Client: Here is my target, a Verrucomicrobiota protein containing a peptidase S24/S26A/S26B/S26C domain: MKRLAPVIFWLGLPLLLGWAGCAEVPVAKPYQAAPATDVGKVQAWSDAEQVAGTNTDRITVIGTGESMRPIYGENTVLVLSKIEYDNLKPGMQVAYLSQAGSRVVHVLLEKDTGGWRVQGLNNQHEDRERVTRYNLIGVVYASFATDEALK

And here is my starting 72-residue minibinder: MKVKAVYDKDSQVIRIYLNEPESEEVLQFISHYVLRNRKLEDGILIVSGIPEEDLKVLKEILARFGIELVEE

The predicted pose of the binder on its target:
């Protein structure tokens, strides 16, 4: 009973992969926690707002999702700063406006003729979109993690 | 016990001279509560792109993590 049902069930559920064509189960990424600090959310917001307030080219945003763990999480305030597209460098953490209309914060990989390839630190695959002059919002200048989720 | 940091106005860089071993306060700053344009070279955490107008705020923030920022 135990030997047949689990194996058949698992092979059936990932059916679009097909056992005949799917020999490999994707390697699962290790679990990554959000940043952990003793800093309360009031102090974290205050610090972020003070840093953002010293320069008119800056805004504050909240980290979302798991794609930038372990350096950002839903407990993180980010300070974005304007940057010229031509000053971007590999390894910078940038915000861009996706075609779906959401703000995405990921890491620059490599530039080619279509723009910058980009990927979340905690993602197995790079983004389908590129960072371009037209969708670039800014670079992460600073981040301020707190002891609890901000949403 | 305090960690020293020095701001260079000409290059707009803060150099943070890490102790060995690092304190928990500094470890939190490095890992979770951090300016993001940085690299580590020879025990020095080099933070770039720091405009001079940020220093007052950054001195206060860094001090809470046991890091004393001075200007040169």
């Amino acid at each position: 009973m135990k030997r047949l049902a689990p194996v058949i069930f698992w092979l059936g559920l990932p059916l679009l992969l097909g056992w005949a064509g799917c020999a490999e189960v994707p390697v699962a990424k290790p679990y990554q926690a959000a940043p952990a600090t003793d800093v309360g959310k009031v102090q974290a917001w205050s610090d972020a707002e003070q840093v953002a307030g010293t320069n008119t080219d800056r805004i504050t945003v909240i980290g979302t999702g798991e794609s930038m763990r372990p350096i950002y999480g839903e407990n993180t305030v980010l300070v974005l700063s304007k940057i010229e597209y031509d000053n971007l460098k590999p390894g910078m953490q940038v915000a861009y406006l996706s075609q779906a209309g959401s703000r995405v914060v990921h890491v620059l990989l490599e530039k080619d003729t279509g723009g910058w390839r980009v990927q979340g630190l905690n993602n197995q695959h790079e983004d389908r979109e590129r960072v371009t002059r037209y969708n670039l919002i800014g670079v992460v200048y600073a981040s301020f993690a707190t002891d609890e989720a901000l949403k | 016990m305090k960690v020293k940091a020095v701001y260079d106005k000409d290059s707009q860089v803060i150099r943070i001279y890490l102790n060995e071993p690092e304190s928990e306060e500094v470890l939190q700053f490095i890992s979770h509560y951090v300016l993001r344009n940085r690299k580590l070279e020879d025990g020095i955490l080099i933070v770039s792109g720091i405009p001079e107008e940020d220093l007052k705020v950054l001195k206060e923030i860094l001090a809470r993590f046991g890091i004393e920022l001075v200007e040169e």

Where do they meet?

Consultant: The binder's third strand pairs with the target strand running from Val140 to Ala145, and its second helix lies against the target helix bearing Gln43, Asp47 and Thr54. The structures are models, so every effect on binding is a prediction rather than a measurement.

Client: In the binder, take proline in place of Leu35, tyrosine in place of Glu60 and leucine in place of Arg64. Tighter or looser binding?

Consultant: Much looser, the predictions say, with no reliable bound structure. Leu35 rests on the target's Tyr141, Glu60 grazes its Gln50, and Arg64 forms a salt bridge with its Asp47. Proline may distort the strand and leucine cannot keep the bridge, but their effects cannot be separated.

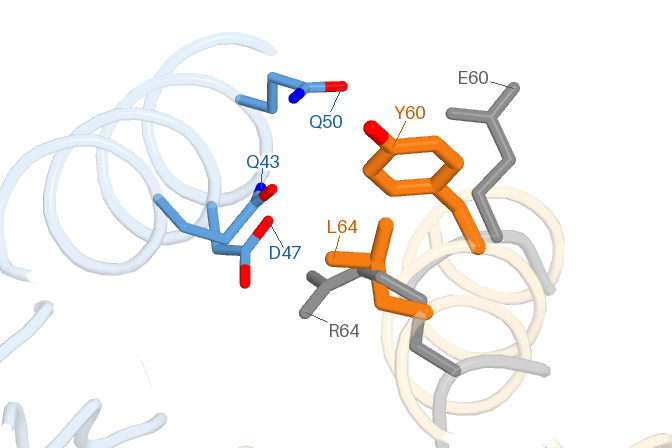
Tyrosine in place of Glu60 and leucine in place of Arg64, overlaid on the earlier pose near target Gln43, Asp47 and Gln50, with old side chains gray, new ones orange and target residues blue. These views use one predicted model apiece and draw its polar contacts as dashes; the description keeps to bonds found in a majority of the models.

Client: With tyrosine in place of Leu35, methionine in place of Ile50 and serine in place of Asp54, does it bind more or less avidly?

Consultant: Far less avidly in the prediction, which finds no dependable pose. All three original residues contact the target's Tyr141, and Asp54 also hydrogen-bonds to its Thr54 and pairs with its Arg58. Disturbing that cluster probably removes an anchor.

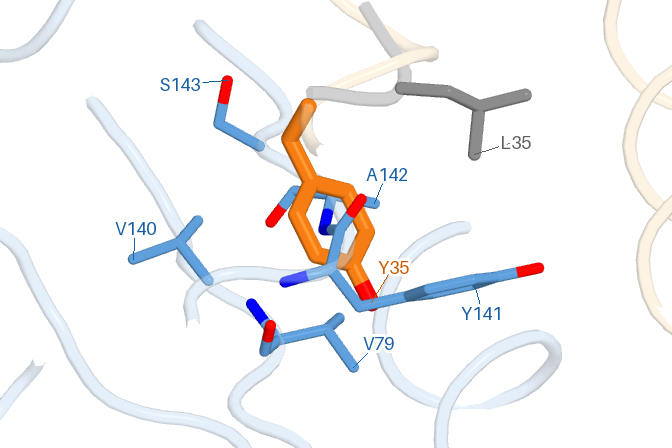
Tyrosine in place of Leu35, overlaid on the earlier pose near target Val140 and Tyr141.

Client: Which way does binding move with phenylalanine in place of His32, glutamate in place of Arg36 and methionine in place of Ile61?

Consultant: Steeply downward, as computed, and the binder's placement becomes uncertain. His32 and Arg36 make backbone hydrogen bonds to the target's Ala145 and Tyr141, respectively, while Ile61 leans on its Asp47. Backbone bonds can survive a side-chain change, so these contacts identify no culprit.

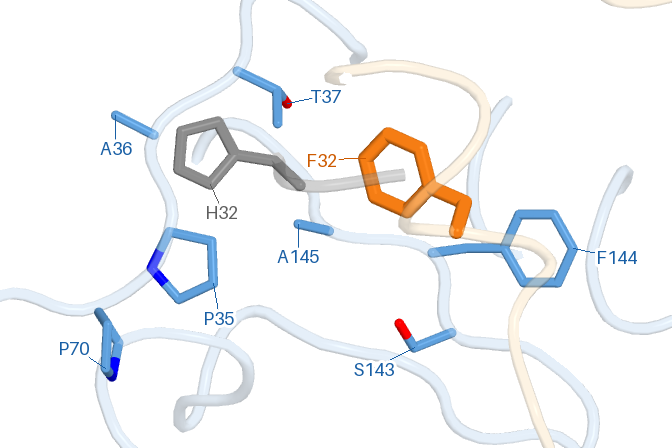
Phenylalanine in place of His32, overlaid on the earlier pose near target Phe144 and Ala145.

Client: Are lysine in place of Tyr33, histidine in place of Val34 and tryptophan in place of Pro51 likely to make it stickier?

Consultant: No, it is predicted to be far less sticky, with no convincing complex. Tyr33 covers the target's Phe144, Val34 pairs backbones with its Ser143, and Pro51 touches its Tyr141. A charge beside an aromatic ring or bulk in the loop could each be costly.

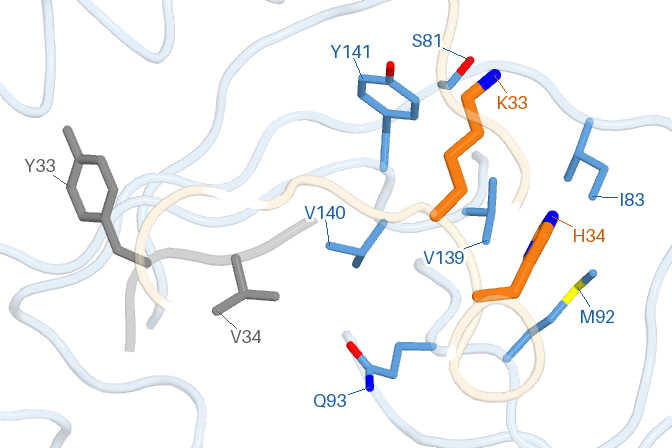
Lysine in place of Tyr33 and histidine in place of Val34, overlaid on the earlier pose with target Gln93, Val140 and Tyr141.

Client: Tighter or looser with just threonine in place of Asp54?

Consultant: Much looser by prediction, and no trustworthy pose remains. Aspartate's carboxylate serves the target's Thr54, Tyr141 and Arg58 together. Threonine can hydrogen-bond, but it is uncharged, so polarity alone seems insufficient here.

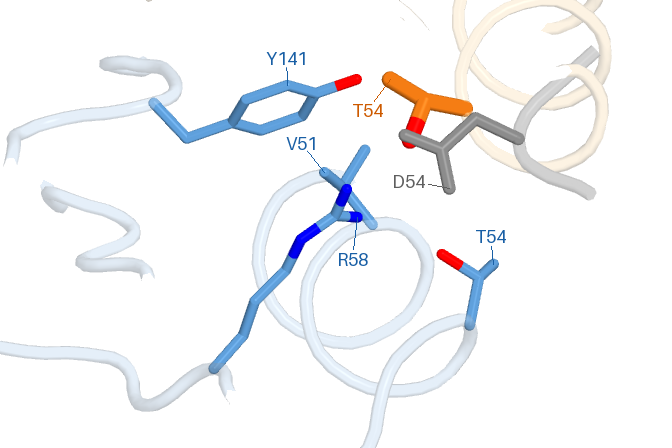
Threonine in place of Asp54, overlaid on the earlier pose near target Thr54, Arg58 and Tyr141.

Client: More or less avid with glutamate in place of Gln28, lysine in place of Arg36 and isoleucine in place of Arg64?

Consultant: Far less avid, the modelling suggests, without a settled pose. Gln28 brushes the target's Asp38, which glutamate might repel. Lysine keeps the charge of Arg36, while isoleucine gives up the bridge from Arg64 to the target's Asp47. Any of them may contribute.

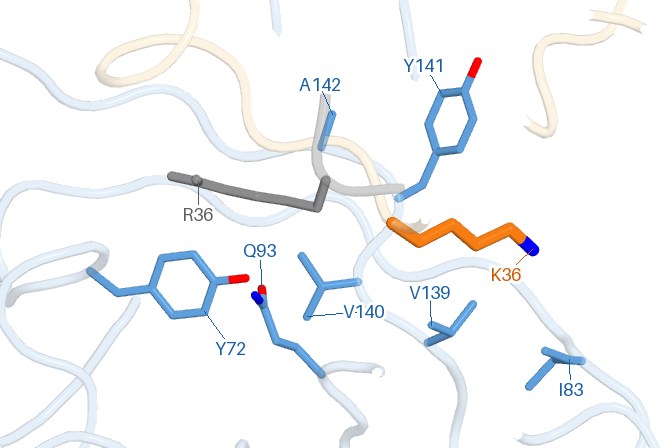
Lysine in place of Arg36, overlaid on the earlier pose near target Tyr72, Val140 and Tyr141.

Client: Where does binding go with lysine in place of Asp54?

Consultant: Sharply down in the prediction, with no credible docking. A positive charge would face the target's Arg58, presumably turning the aspartate's attraction into repulsion.

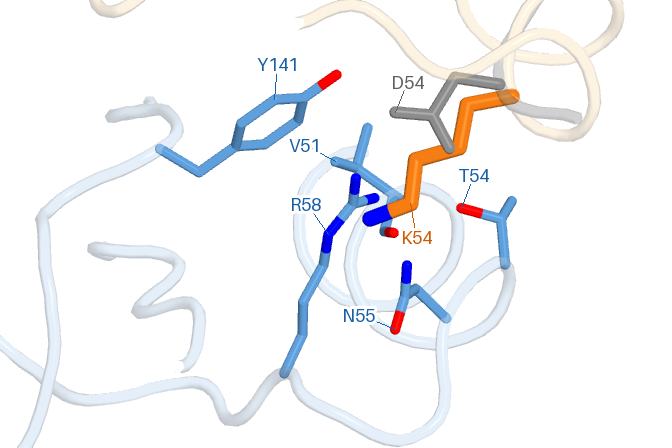
Lysine in place of Asp54, overlaid on the earlier pose near target Thr54, Arg58 and Tyr141.

Client: Would alanine in place of Arg36 make it stickier?

Consultant: No, predicted binding is about the same. Arginine lies against the target's Tyr72, Val140, Tyr141 and Ala142. Alanine keeps the Val140 contact and the backbone bond to Tyr141, and the binder's Tyr33 now reaches the target's Ala44. The long side chain appears dispensable, though the starting design remains the best design so far.

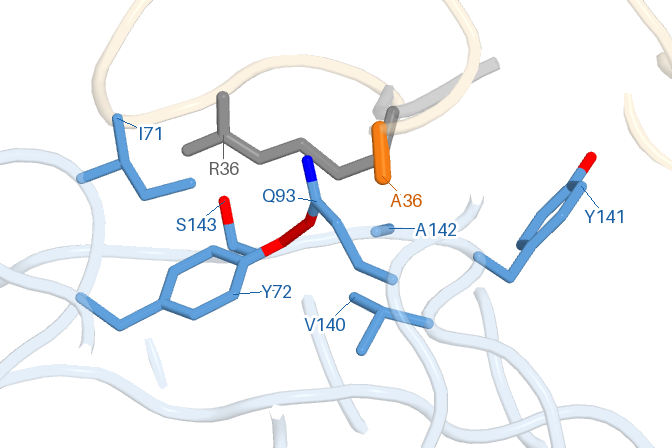
Alanine in place of Arg36, near target Tyr72, Val140 and Tyr141.

Client: Tighter or looser with arginine in place of Gln28, valine in place of Leu35 and valine in place of Asp54?

Consultant: The forecast is much looser, with no firm pose. Position 28 barely meets the target, while Leu35 and Asp54 both engage its Tyr141. Losing the aspartate could suffice, given the single replacements there, so this says little about the other two.

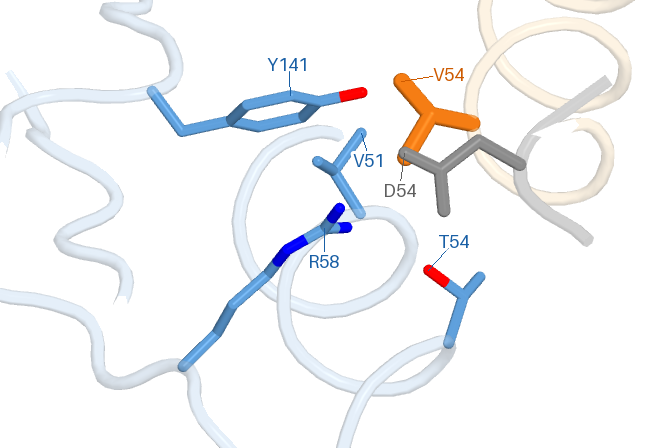
Valine in place of Asp54, overlaid on the earlier pose near target Thr54, Arg58 and Tyr141.

Client: Does leucine in place of Tyr33 make it bind more or less avidly?

Consultant: More avidly, by prediction, and this becomes the best design so far. Leucine sits against the target's Phe144 just as tyrosine does. A smaller, purely nonpolar side chain may fit better, though the contacts do not establish why. The gain comes even as the binder's Glu24 approaches the like-charged Asp38 of the target.

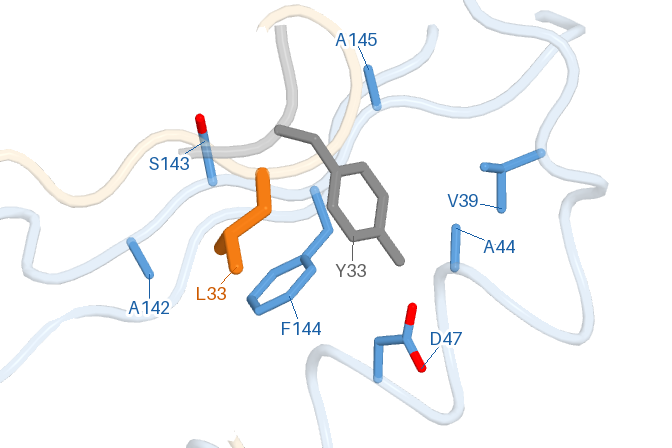
Leucine in place of Tyr33, near target Ala44 and Phe144.

Client: Keeping Leu33, which way does binding move with serine in place of Glu24, alanine in place of Ser31 and phenylalanine in place of Pro51?

Consultant: Downward, as modelled. Serine removes the like-charge pairing, but alanine loses Ser31's hydrogen bond to the backbone of the target's Ala36. Phe51 touches the target's Tyr141 and adds a backbone hydrogen bond to it, while the binder's Leu35 and Ile50 lose that ring and its Val57 leaves the target's Val51. New contacts with the target's Ile71 and Phe144 apparently do not compensate.

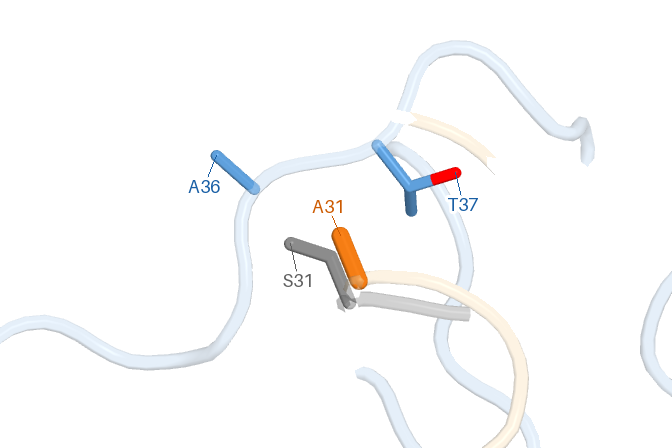
Alanine in place of Ser31, near target Ala36 and Thr37.

Client: Is the Leu33 design stickier with tyrosine in place of Glu20, arginine in place of Gln28 and alanine in place of Arg36?

Consultant: Yes, it is expected to be stickier, and all three carry forward into the best design so far. Position 28 trades hydrogen bonds to the target's Thr37 and Asp38 for a salt bridge with Asp38, and the binder's Glu24 no longer crowds that charge. Ala36 gives up the target's Gln93 but retains Val140 and Tyr141. Position 20 has no lasting target contact either way. Better charge matching is a plausible reason, but no variant isolates it.

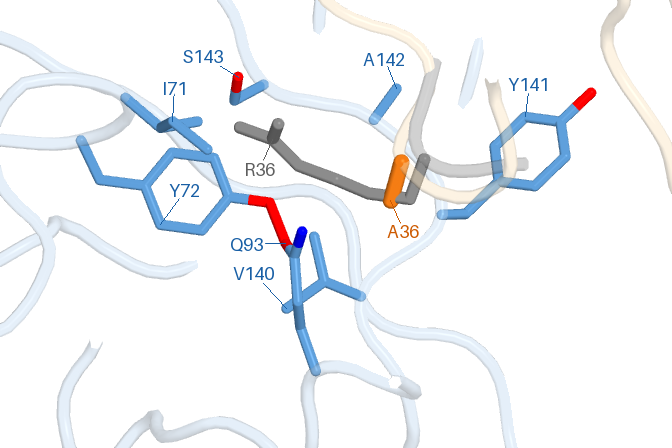
Alanine in place of Arg36, near target Gln93, Val140 and Tyr141.

Client: From there, tighter or looser with phenylalanine in place of Ile61?

Consultant: Much looser, according to the prediction. Isoleucine touches the target's Asp47 and Phe144, whereas phenylalanine keeps only Asp47. The binder's Glu53 gains a hydrogen bond to the target's Asn55, but its Arg28 loses the salt bridge and its Phe65 leaves the target's Val39. The ring may be bulky enough to shift the helix.

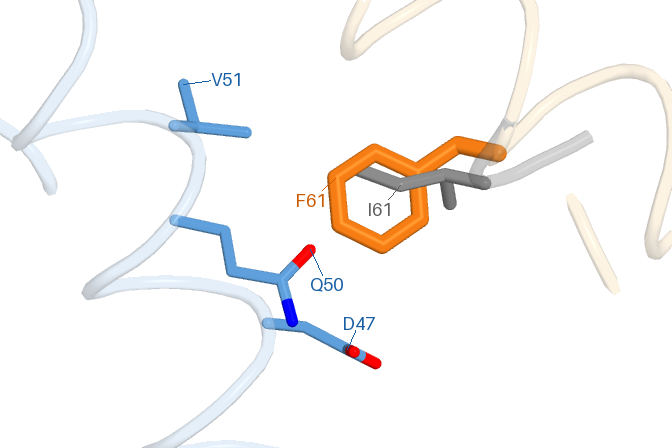
Phenylalanine in place of Ile61, with the old binder overlaid on the new pose near target Asp47, Gln50 and Val51.

Client: More or less avid with histidine in place of Pro51, valine in place of Ile61 and alanine in place of Arg64?

Consultant: Far less avid, as computed, with no reliable arrangement. Pro51 meets the target's Tyr141, Ile61 its Phe144 and Arg64 its Asp47. Shortening the helix side chains probably costs packing and a salt bridge, and the loop change may add to that.

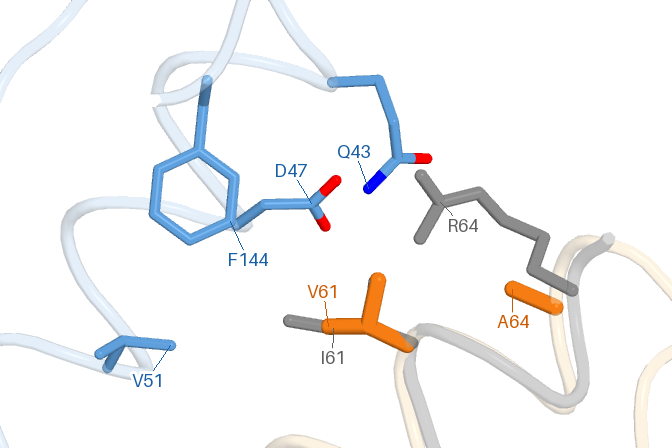
Valine in place of Ile61 and alanine in place of Arg64, overlaid on the earlier pose near target Gln43, Asp47 and Phe144.

Client: Which direction with leucine in place of Ala36, leucine in place of Arg38 and tyrosine in place of Gly49?

Consultant: Predicted binding falls a long way. Leu36 keeps its contacts with the target's Tyr141 but loses Val140. Position 38 stays clear of the target, and position 49 only skims Tyr141 before and after. Such modest contact changes do not explain so large a drop.

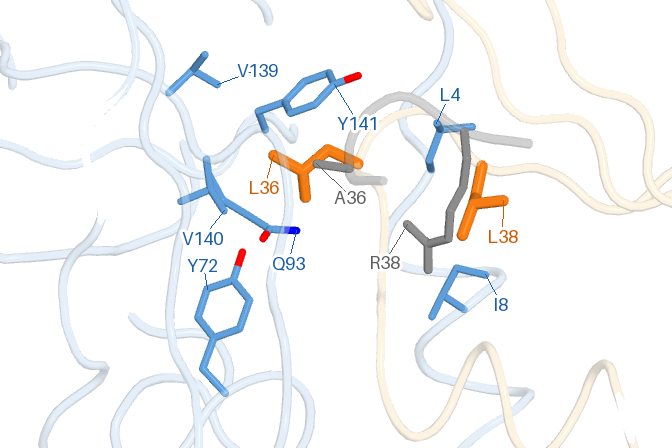
Leucine in place of both Ala36 and Arg38, with target Gln93, Val140 and Tyr141.

Client: Is isoleucine in place of Ala36, alone, likely to make it stickier?

Consultant: No, far less sticky in the prediction. Isoleucine keeps alanine's contacts and adds the target's Gln93, so the contacts give no explanation. Since arginine is tolerated here, the trouble may be branching near the backbone rather than size.

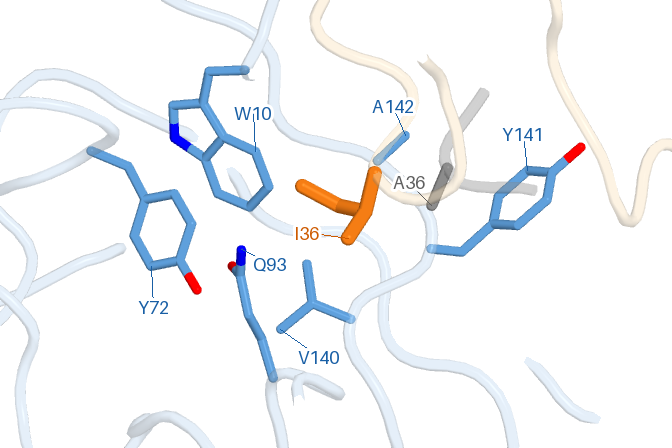
Isoleucine in place of Ala36, near target Gln93, Val140 and Tyr141.

Client: Tighter or looser with alanine in place of Asp54?

Consultant: Much looser, as modelled, and no dependable pose survives. Alanine adds neither bulk nor an opposing charge, which suggests that losing the bonds to the target's Thr54, Tyr141 and Arg58 is itself the problem.

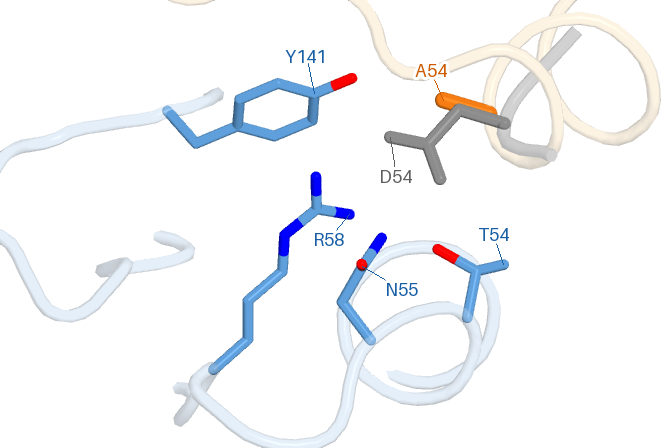
Alanine in place of Asp54, overlaid on the earlier pose near target Thr54, Arg58 and Tyr141.

Client: More or less avid with alanine in place of Gly49?

Consultant: Apparently neither; predicted binding is essentially unchanged. Both residues only graze the target's Tyr141, although the binder's Asp54 now also nestles against that ring. The methyl group seems tolerated, but it is not carried forward.

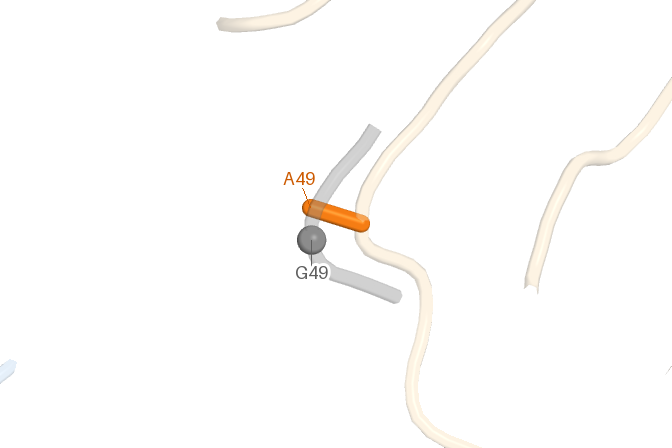
Alanine in place of Gly49, with no target residue close enough to be shown.

Client: Which design is best overall?

Consultant: The one with tyrosine in place of Glu20, arginine in place of Gln28, leucine in place of Tyr33 and alanine in place of Arg36. It is predicted to bind far better than the start, with a confidently modelled interface. Its sequence is: MKVKAVYDKDSQVIRIYLNYPESEEVLRFISHLVLANRKLEDGILIVSGIPEEDLKVLKEILARFGIELVEE

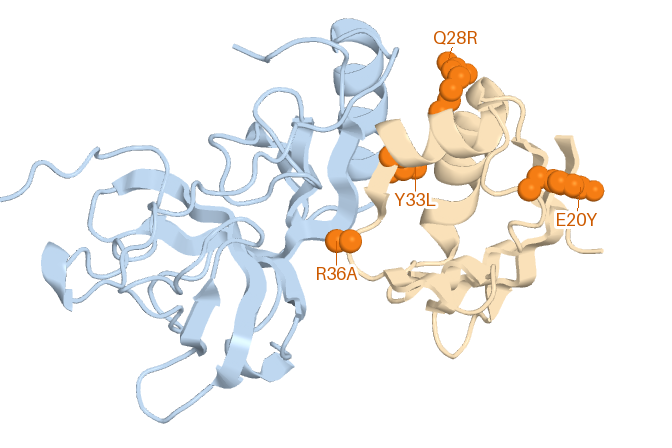
The final complex, with the target pale blue, the binder pale orange and the side chains that differ from the start as orange spheres.

Client: So what does this target want from a binder?

Consultant: The predictions favor backbone pairing from binder positions 32, 34 and 36 to the target's Ala145, Ser143 and Tyr141. The clearest side-chain need is aspartate at binder position 54, facing the target's Thr54, Arg58 and Tyr141; every variant lacking it loses its pose. They also favor leucine at 33 and isoleucine at 61 against the target's Phe144, with alanine or arginine at 36.

With less certainty, because these positions change only in groups, they favor nonpolar Leu35, Ile50 and Pro51 around the target's Tyr141, and arginines at 28 and 64 opposite its Asp38 and Asp47. They disfavor a neutral or positive residue at 54, phenylalanine at 61 and isoleucine at 36, even where a replacement adds a contact.